# Exploring a nanobody interface on a YCII domain

The surface this nanobody covers combines a long loop bearing exposed leucines and a methionine, neighbouring strands that offer a phenylalanine and an aspartate, and an adjoining helical stretch. It belongs to a YCII domain-containing protein from a Rubrivivax species. Every structure and outcome here comes from prediction, and none from measurement.

Target sequence: MKEFILFMYNDALNAEAANDGEKWDNYFSNLHATGRFDGGSFIGLGLKFQKGQADQMSETDMDGIIRVRAESMAEAKVFLIGNPTYEAGGTVEIRELPRDE

Starting nanobody: QVQLQESGGGLVQAGGSLRLSCAASGNVSSIVLVGWYRQAPGKEREFVAGIQDDLILYADSVKGRFTISRDNAKNTVYLQMNSLKPEDTAVYYCAARVRDYFGRYWGQGTQVTVSS

The two are predicted to dock like this:
């Protein structure tokens, strides 16, 4: 089983729906029921650091992360169903987190 | 739940100043981050300034001209906008993020118009 990370972006067309607490509660309840949820968080303010450069603000629409287990990207895509960011027209980016075992 | 109400917008000449207020009500003790955003006609909403505990950040376009501050006794966050430019014209929104909540609470916005 592989691990995937979902990045939610703050770009939903329907901002009210994307921020609806009941929809998020339902989504997470369903995630827990799958037994494939490995944790998530919203993302706060941040700084970027580069050796030899001035510190910079992290200006990203990246808004939250969710980690899930799935056998493939196609299976991981199932986790978009009911995701409030996705259902509201926002961007959800899925990437694999490769493991050595 | 948290409710946010912006105020202090208006029309001002270039070089002028305005102070926006974002008053919070409801479960205000759960707020962990307050940010100011703006949206000009035909553009996407963009980050302006934010305050999270002792961390204060500004977008490069407003650094040195805008100052964010907080009055915890009034549950209000302010945005002092100095040396205003026509390109600062936008609807300004405040937003709050609260503990254990994946979404944002948004205010309804306040219009700022800077004439040349």
């Amino acid at each position: 089983m592989k691990e995937f990370i979902l990045f939610m972006y703050n770009d939903a067309l329907n901002a009210e729906a994307a921020n609806d607490g009941e929809k998020w509660d339902n989504y997470f309840s369903n995630l827990h029921a799958t037994g494939r949820f490995d944790g998530g968080s919203f993302i706060g303010l941040g700084l970027k650091f580069q050796k030899g450069q001035a510190d910079q603000m992290s200006e990203t629409d990246m808004d939250g992360i969710i980690r899930v287990r799935a056998e493939s990207m196609a299976e991981a895509k199932v986790f978009l169903i009911g995701n409030p960011t996705y259902e509201a027209g926002g961007t959800v980016e899925i990437r694999e987190l490769p493991r050595d075992e | 739940q948290v409710q946010l109400q912006e105020s202090g917008g208006g029309l001002v000449q270039a070089g002028g100043s305005l102070r926006l207020s974002c008053a919070a009500s409801g479960n205000v003790s759960s707020i962990v981050l307050v940010g100011w955003y703006r949206q000009a006609p035909g553009k996407e909403r963009e980050f302006v300034a934010g305050i999270q505990d002792d961390l204060i950040l500004y977008a490069d376009s407003v650094k040195g001209r805008f100052t964010i501050s907080r009055d915890n006794a009034k549950n209000t966050v302010y945005l002092q906008m100095n040396s205003l430019k026509p390109e600062d014209t936008a609807v300004y929104y405040c937003a709050a993020r609260v503990r254990d909540y994946f979404g944002r609470y948004w205010g309804q916005g306040t219009q700022v118009t800077v004439s040349s």

Numbering runs sequentially along each chain, without an antibody numbering scheme. At the start, the binder's CDR2 and framework residue F47 cover the target's loop around L45. CDR1 touches target residues F42, G44 and L45, while CDR3 reaches across the strands to the helix. Each mutant is built on the running best and compared with it.

## 1. L57V

L57V, in CDR2, is predicted to be harmless, scoring level with the starting design. The leucine rests against target residues L45, G46, L47 and M57. The shorter valine keeps only L45 and M57, and elsewhere binder R45 picks up target A15. A smaller hydrophobic group seems sufficient here, but with no gain, leucine stays.

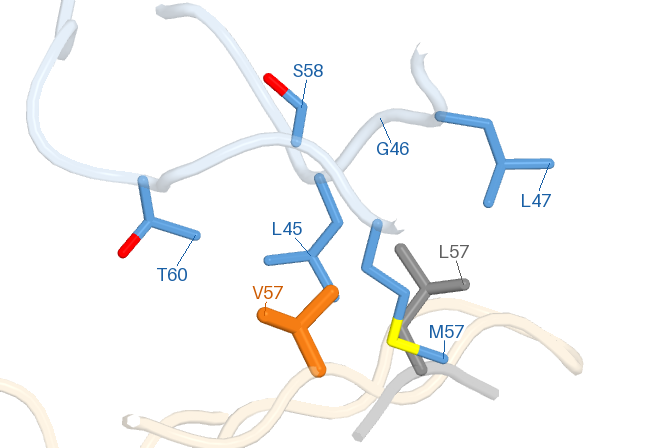
L57V near target L45, G46, L47 and M57, with the old side chain gray, the new one orange and target residues blue. The close-ups each come from a single predicted structure, whose polar contacts are dashed; only those that persist from model to model count as bonds in the text.

## 2. A59V, Y101Q and F102M

Together, A59V, Y101Q and F102M outperform the starting design in silico. CDR2 position 59 only grazes target M57, before and after. In CDR3, Y101 hydrogen-bonds to the backbone of target N19 and G21, whereas Q101 just brushes target F42. M102 keeps the phenylalanine's contacts with target W24, F28, S41 and F42, trading G40 for G64.

The contacts offer no obvious reason for the gain, and no single mutation can take the credit. All three enter the running best.

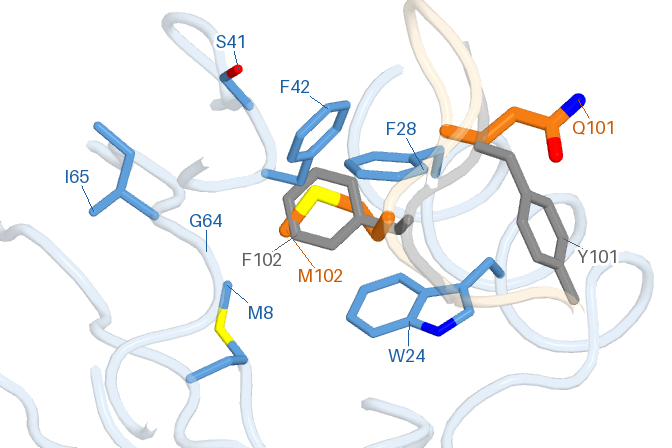
F102M and Y101Q, shown with target W24, F28, S41, F42 and G64.

## 3. R97V

R97V, in CDR3, scores far below the running best. The arginine lies against target F42 and forms a salt bridge with target D63. Valine has neither the reach nor the charge to do the same, which may be why the mutant cannot be placed reliably on the target. R97 stays.

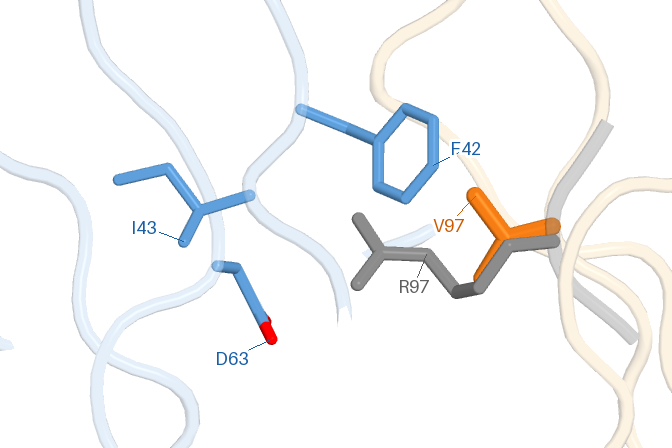
R97V beside target F42, I43 and D63.

## 4. L55S

The CDR2 mutation L55S is predicted to be very harmful. Leucine nestles against target L45 and L47, and with serine the model finds no convincing arrangement of the complex. A small polar side chain probably leaves those greasy residues poorly covered. L55 is retained.

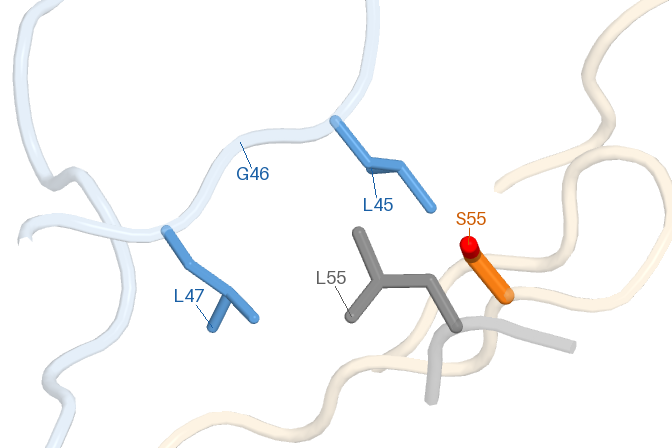
L55S with target L45, G46 and L47.

## 5. M102F

Restoring the CDR3 phenylalanine with M102F scores about the same as the running best. Both side chains touch target W24, F28, S41 and G64, while the ring gives up F42 and adds M8, I65 and I66. This hydrophobic pocket appears to accept either residue, suggesting that mutant 2 owed its gain to its other mutations. Methionine remains.

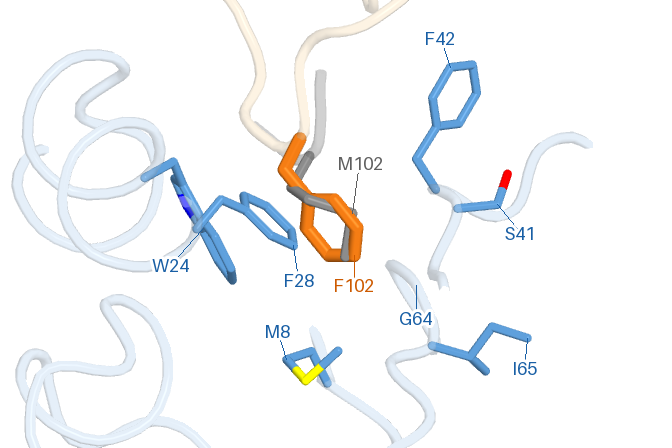
M102F among target M8, W24, F28, S41, F42, G64 and I65.

## 6. Q52I

Q52I, in CDR2, underperforms badly in silico. Glutamine both leans on target L45 and hydrogen-bonds to its backbone. Isoleucine's side chain cannot make that bond, and the mutant's placement becomes uncertain. Even beside a hydrophobic loop, a polar group may be needed to satisfy the exposed backbone. Q52 is kept.

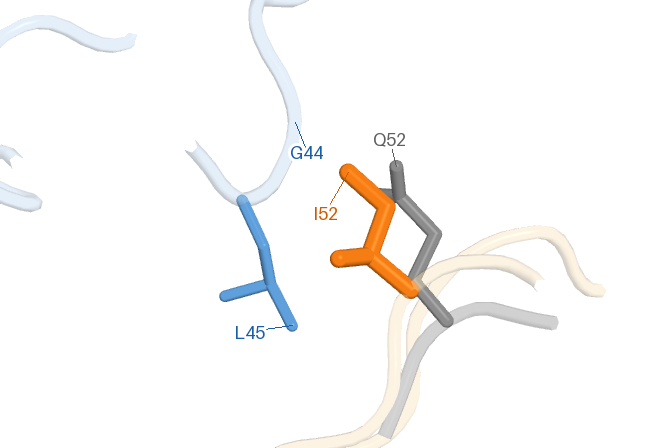
Q52I laid onto the earlier design's pose, beside target G44 and L45.

## 7. G103N

G103N, in CDR3, scores above the running best. Glycine makes only glancing contact with target N19 and W24, whereas asparagine settles against N19 and G21. A modest polar side chain plausibly fills spare room along this part of the helix. The mutation is carried forward.

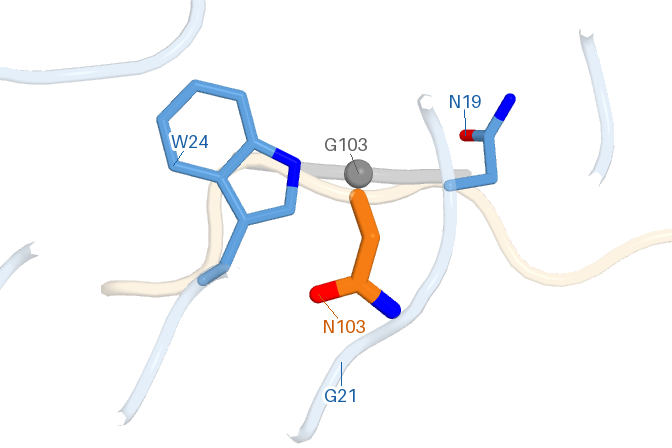
G103N next to target N19, G21 and W24.

## 8. R97T

R97T is predicted to be severely harmful, and no dependable complex emerges. Threonine offers a hydroxyl, but it is short and neutral. It probably replaces neither the arginine's contact with target F42 nor its pairing with target D63, so the running best is unchanged.

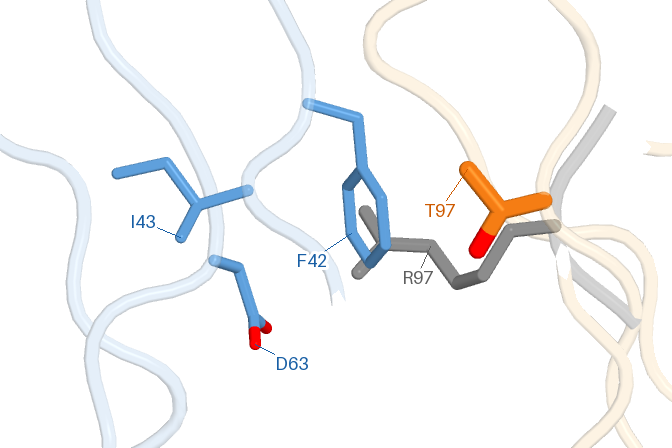
R97T with target F42, I43 and D63.

## 9. R97Y

With R97Y, the design scores far below the running best, and its position on the target is unresolved. Tyrosine is large and could in principle lie against target F42, but it has no positive charge for target D63. Bulk alone does not seem to substitute for arginine, which stays.

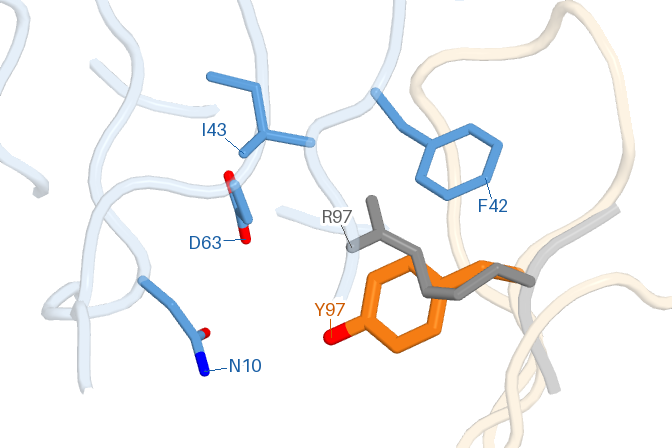
R97Y near target N10, F42, I43 and D63.

## 10. L33I, V98T and N103P

The combination of L33I, V98T and N103P underperforms by a wide margin in silico. In CDR1, I33 keeps the leucine's contact with target L45 and adds F42 and G44. CDR3 position 98 skims target F42 either way. P103 keeps target N19 but exchanges G21 for W24, and binder R104 gains target N10.

These contacts do not explain the drop. Proline might constrain CDR3 unfavourably, but its effect is not isolated. None of the mutations is kept.

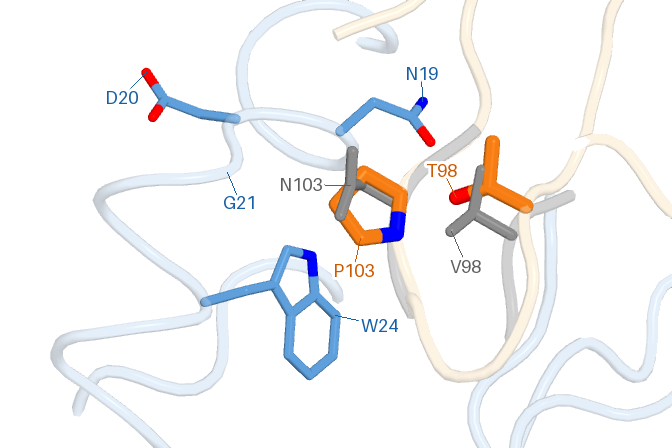
N103P and V98T, shown with target N19, D20, G21 and W24.

## 11. R104N

R104N, in CDR3, scores below the running best. The backbone hydrogen bond from this position to target N19 survives, but the salt bridge with target D63 disappears. Losing that charge pair is the likely cost, though a milder one than replacing binder R97. R104 stays.

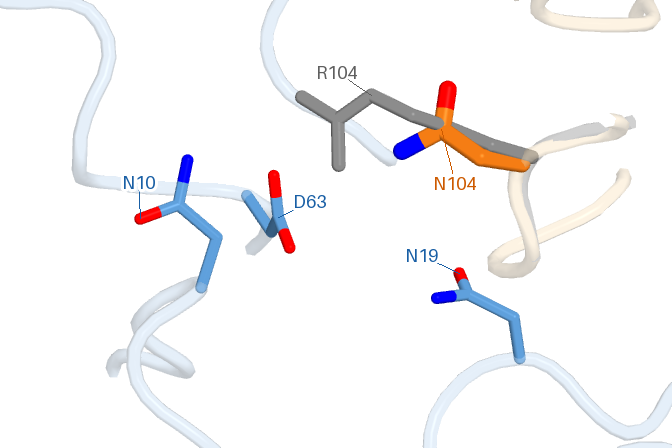
R104N beside target N10, N19 and D63.

## 12. L33A, L55N and R97K

L33A, L55N and R97K are predicted to be very harmful as a set, yielding no trustworthy binding geometry. Both binder leucines touch target L45, and their replacements offer less hydrophobic surface. Lysine preserves the charge that R97 presents to target D63, but lacks its flat guanidinium group. This mutant cannot tell us whether lysine alone would do, and it is set aside.

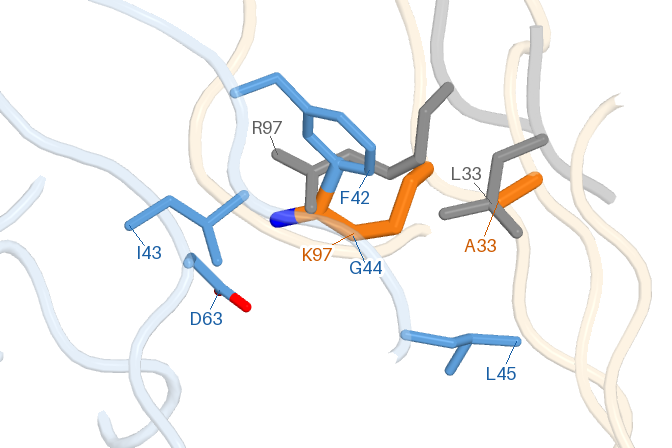
R97K and L33A with target F42, G44, L45 and D63.

## 13. Q101K

Q101K, in CDR3, outperforms the running best in silico. Where glutamine hardly touches target F42, lysine forms a salt bridge with D25 on the target's helix. Its length and positive charge appear to turn a nearly idle position into a useful one. K101 joins the running best.

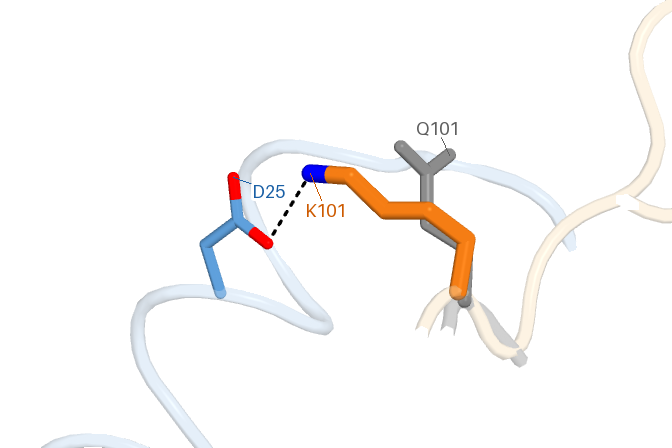
Q101K and target D25.

## 14. L33F, L55I and N103D

Combining L33F, L55I and N103D scores far below the running best. F33 still touches target L45, and I55 keeps L45 but swaps target L47 for M57. D103 retains target G21 and loses N19. Elsewhere, binder F47 loses target L45 and M57, and binder L57 loses target L47. Binder Q52 gains target G44, and binder R104 gains a hydrogen bond to target N19.

The altered shapes may disturb the fit around the loop, and aspartate may be unwelcome near the target's acidic helix. The causes cannot be separated, and all three mutations are dropped.

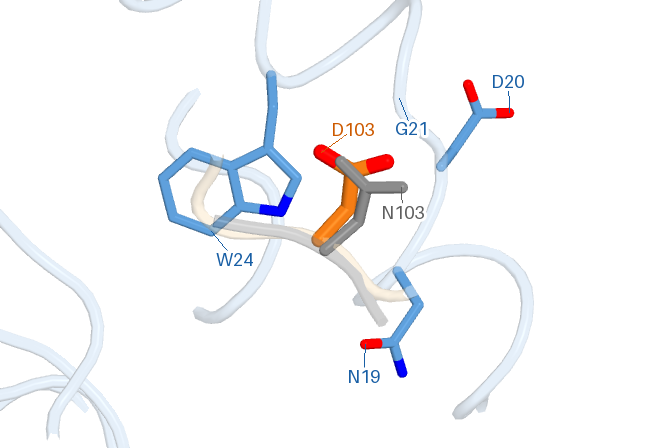
N103D beside target N19, D20, G21 and W24.

## 15. Q52S, Y58L and R97F

Q52S, Y58L and R97F together underperform heavily in silico, leaving the binder's placement in doubt. Serine may be too short for Q52's bond to the backbone of target L45, and phenylalanine cannot form R97's salt bridge with target D63. Y58, in CDR2, only brushes target M57 beforehand. The blame cannot be divided, and the running best stands.

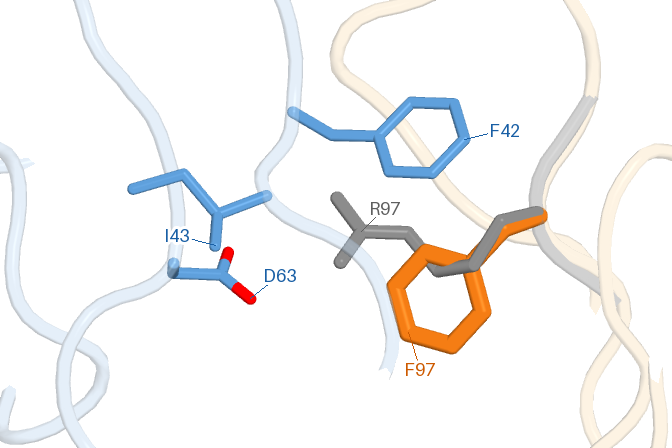
R97F laid onto the earlier design's pose, near target F42, I43 and D63.

## 16. L33P, L57I and R97E

L33P, L57I and R97E are predicted to be strongly harmful in combination, with no credible docking arrangement. Both original leucines touch target L45. Isoleucine preserves hydrophobicity at binder position 57, but proline could distort CDR1, and glutamate would set a negative charge opposite target D63. The charge reversal is a plausible culprit, though untested alone. None is carried forward.

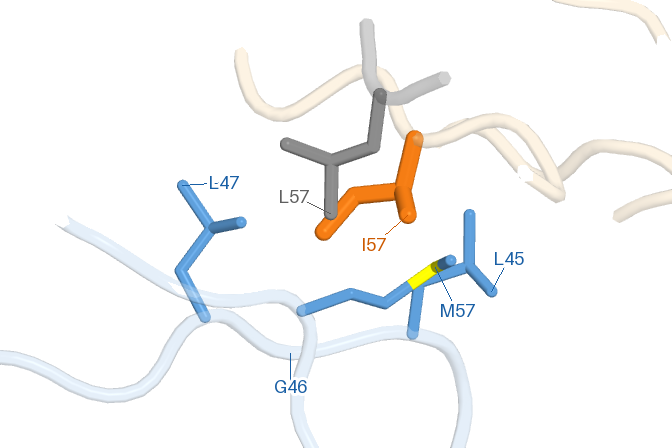
L57I with target L45, G46, L47 and M57.

## What this target wants from a binder

The best design overall is mutant 13, which carries A59V, Y101K, F102M and G103N relative to the start. It scores far above the starting nanobody, and its interface is predicted with confidence.

Final nanobody: QVQLQESGGGLVQAGGSLRLSCAASGNVSSIVLVGWYRQAPGKEREFVAGIQDDLILYVDSVKGRFTISRDNAKNTVYLQMNSLKPEDTAVYYCAARVRDKMNRYWGQGTQVTVSS

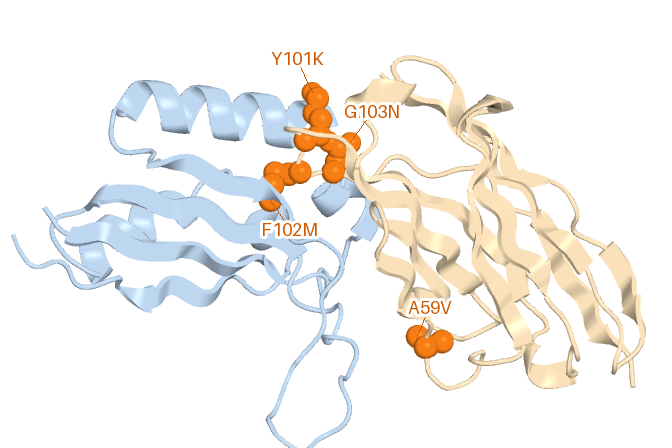
The whole final complex, with the target pale blue, the binder pale orange and side chains that differ from the start as orange spheres.

Around the target's L45 loop, the predictions favor hydrophobic cover from binder L33, F47, L55 and L57, with binder Q52 bonding to the backbone. L55 and Q52 are sensitive to the replacements tried singly, while position 57 tolerates valine. L33 changes only in combinations, and F47 is never varied, so their requirements are less certain.

In CDR3, the predictions favor long, positive side chains facing the target's aspartates: R97 and R104 for D63, and K101 for D25. Binder position 102 suits methionine or phenylalanine against target W24 and F28, and position 103 does better with asparagine than glycine.

The predictions argue against removing the charge at binder positions 97 or 104, putting a small polar residue at 55, or giving up the side-chain hydrogen bond at 52.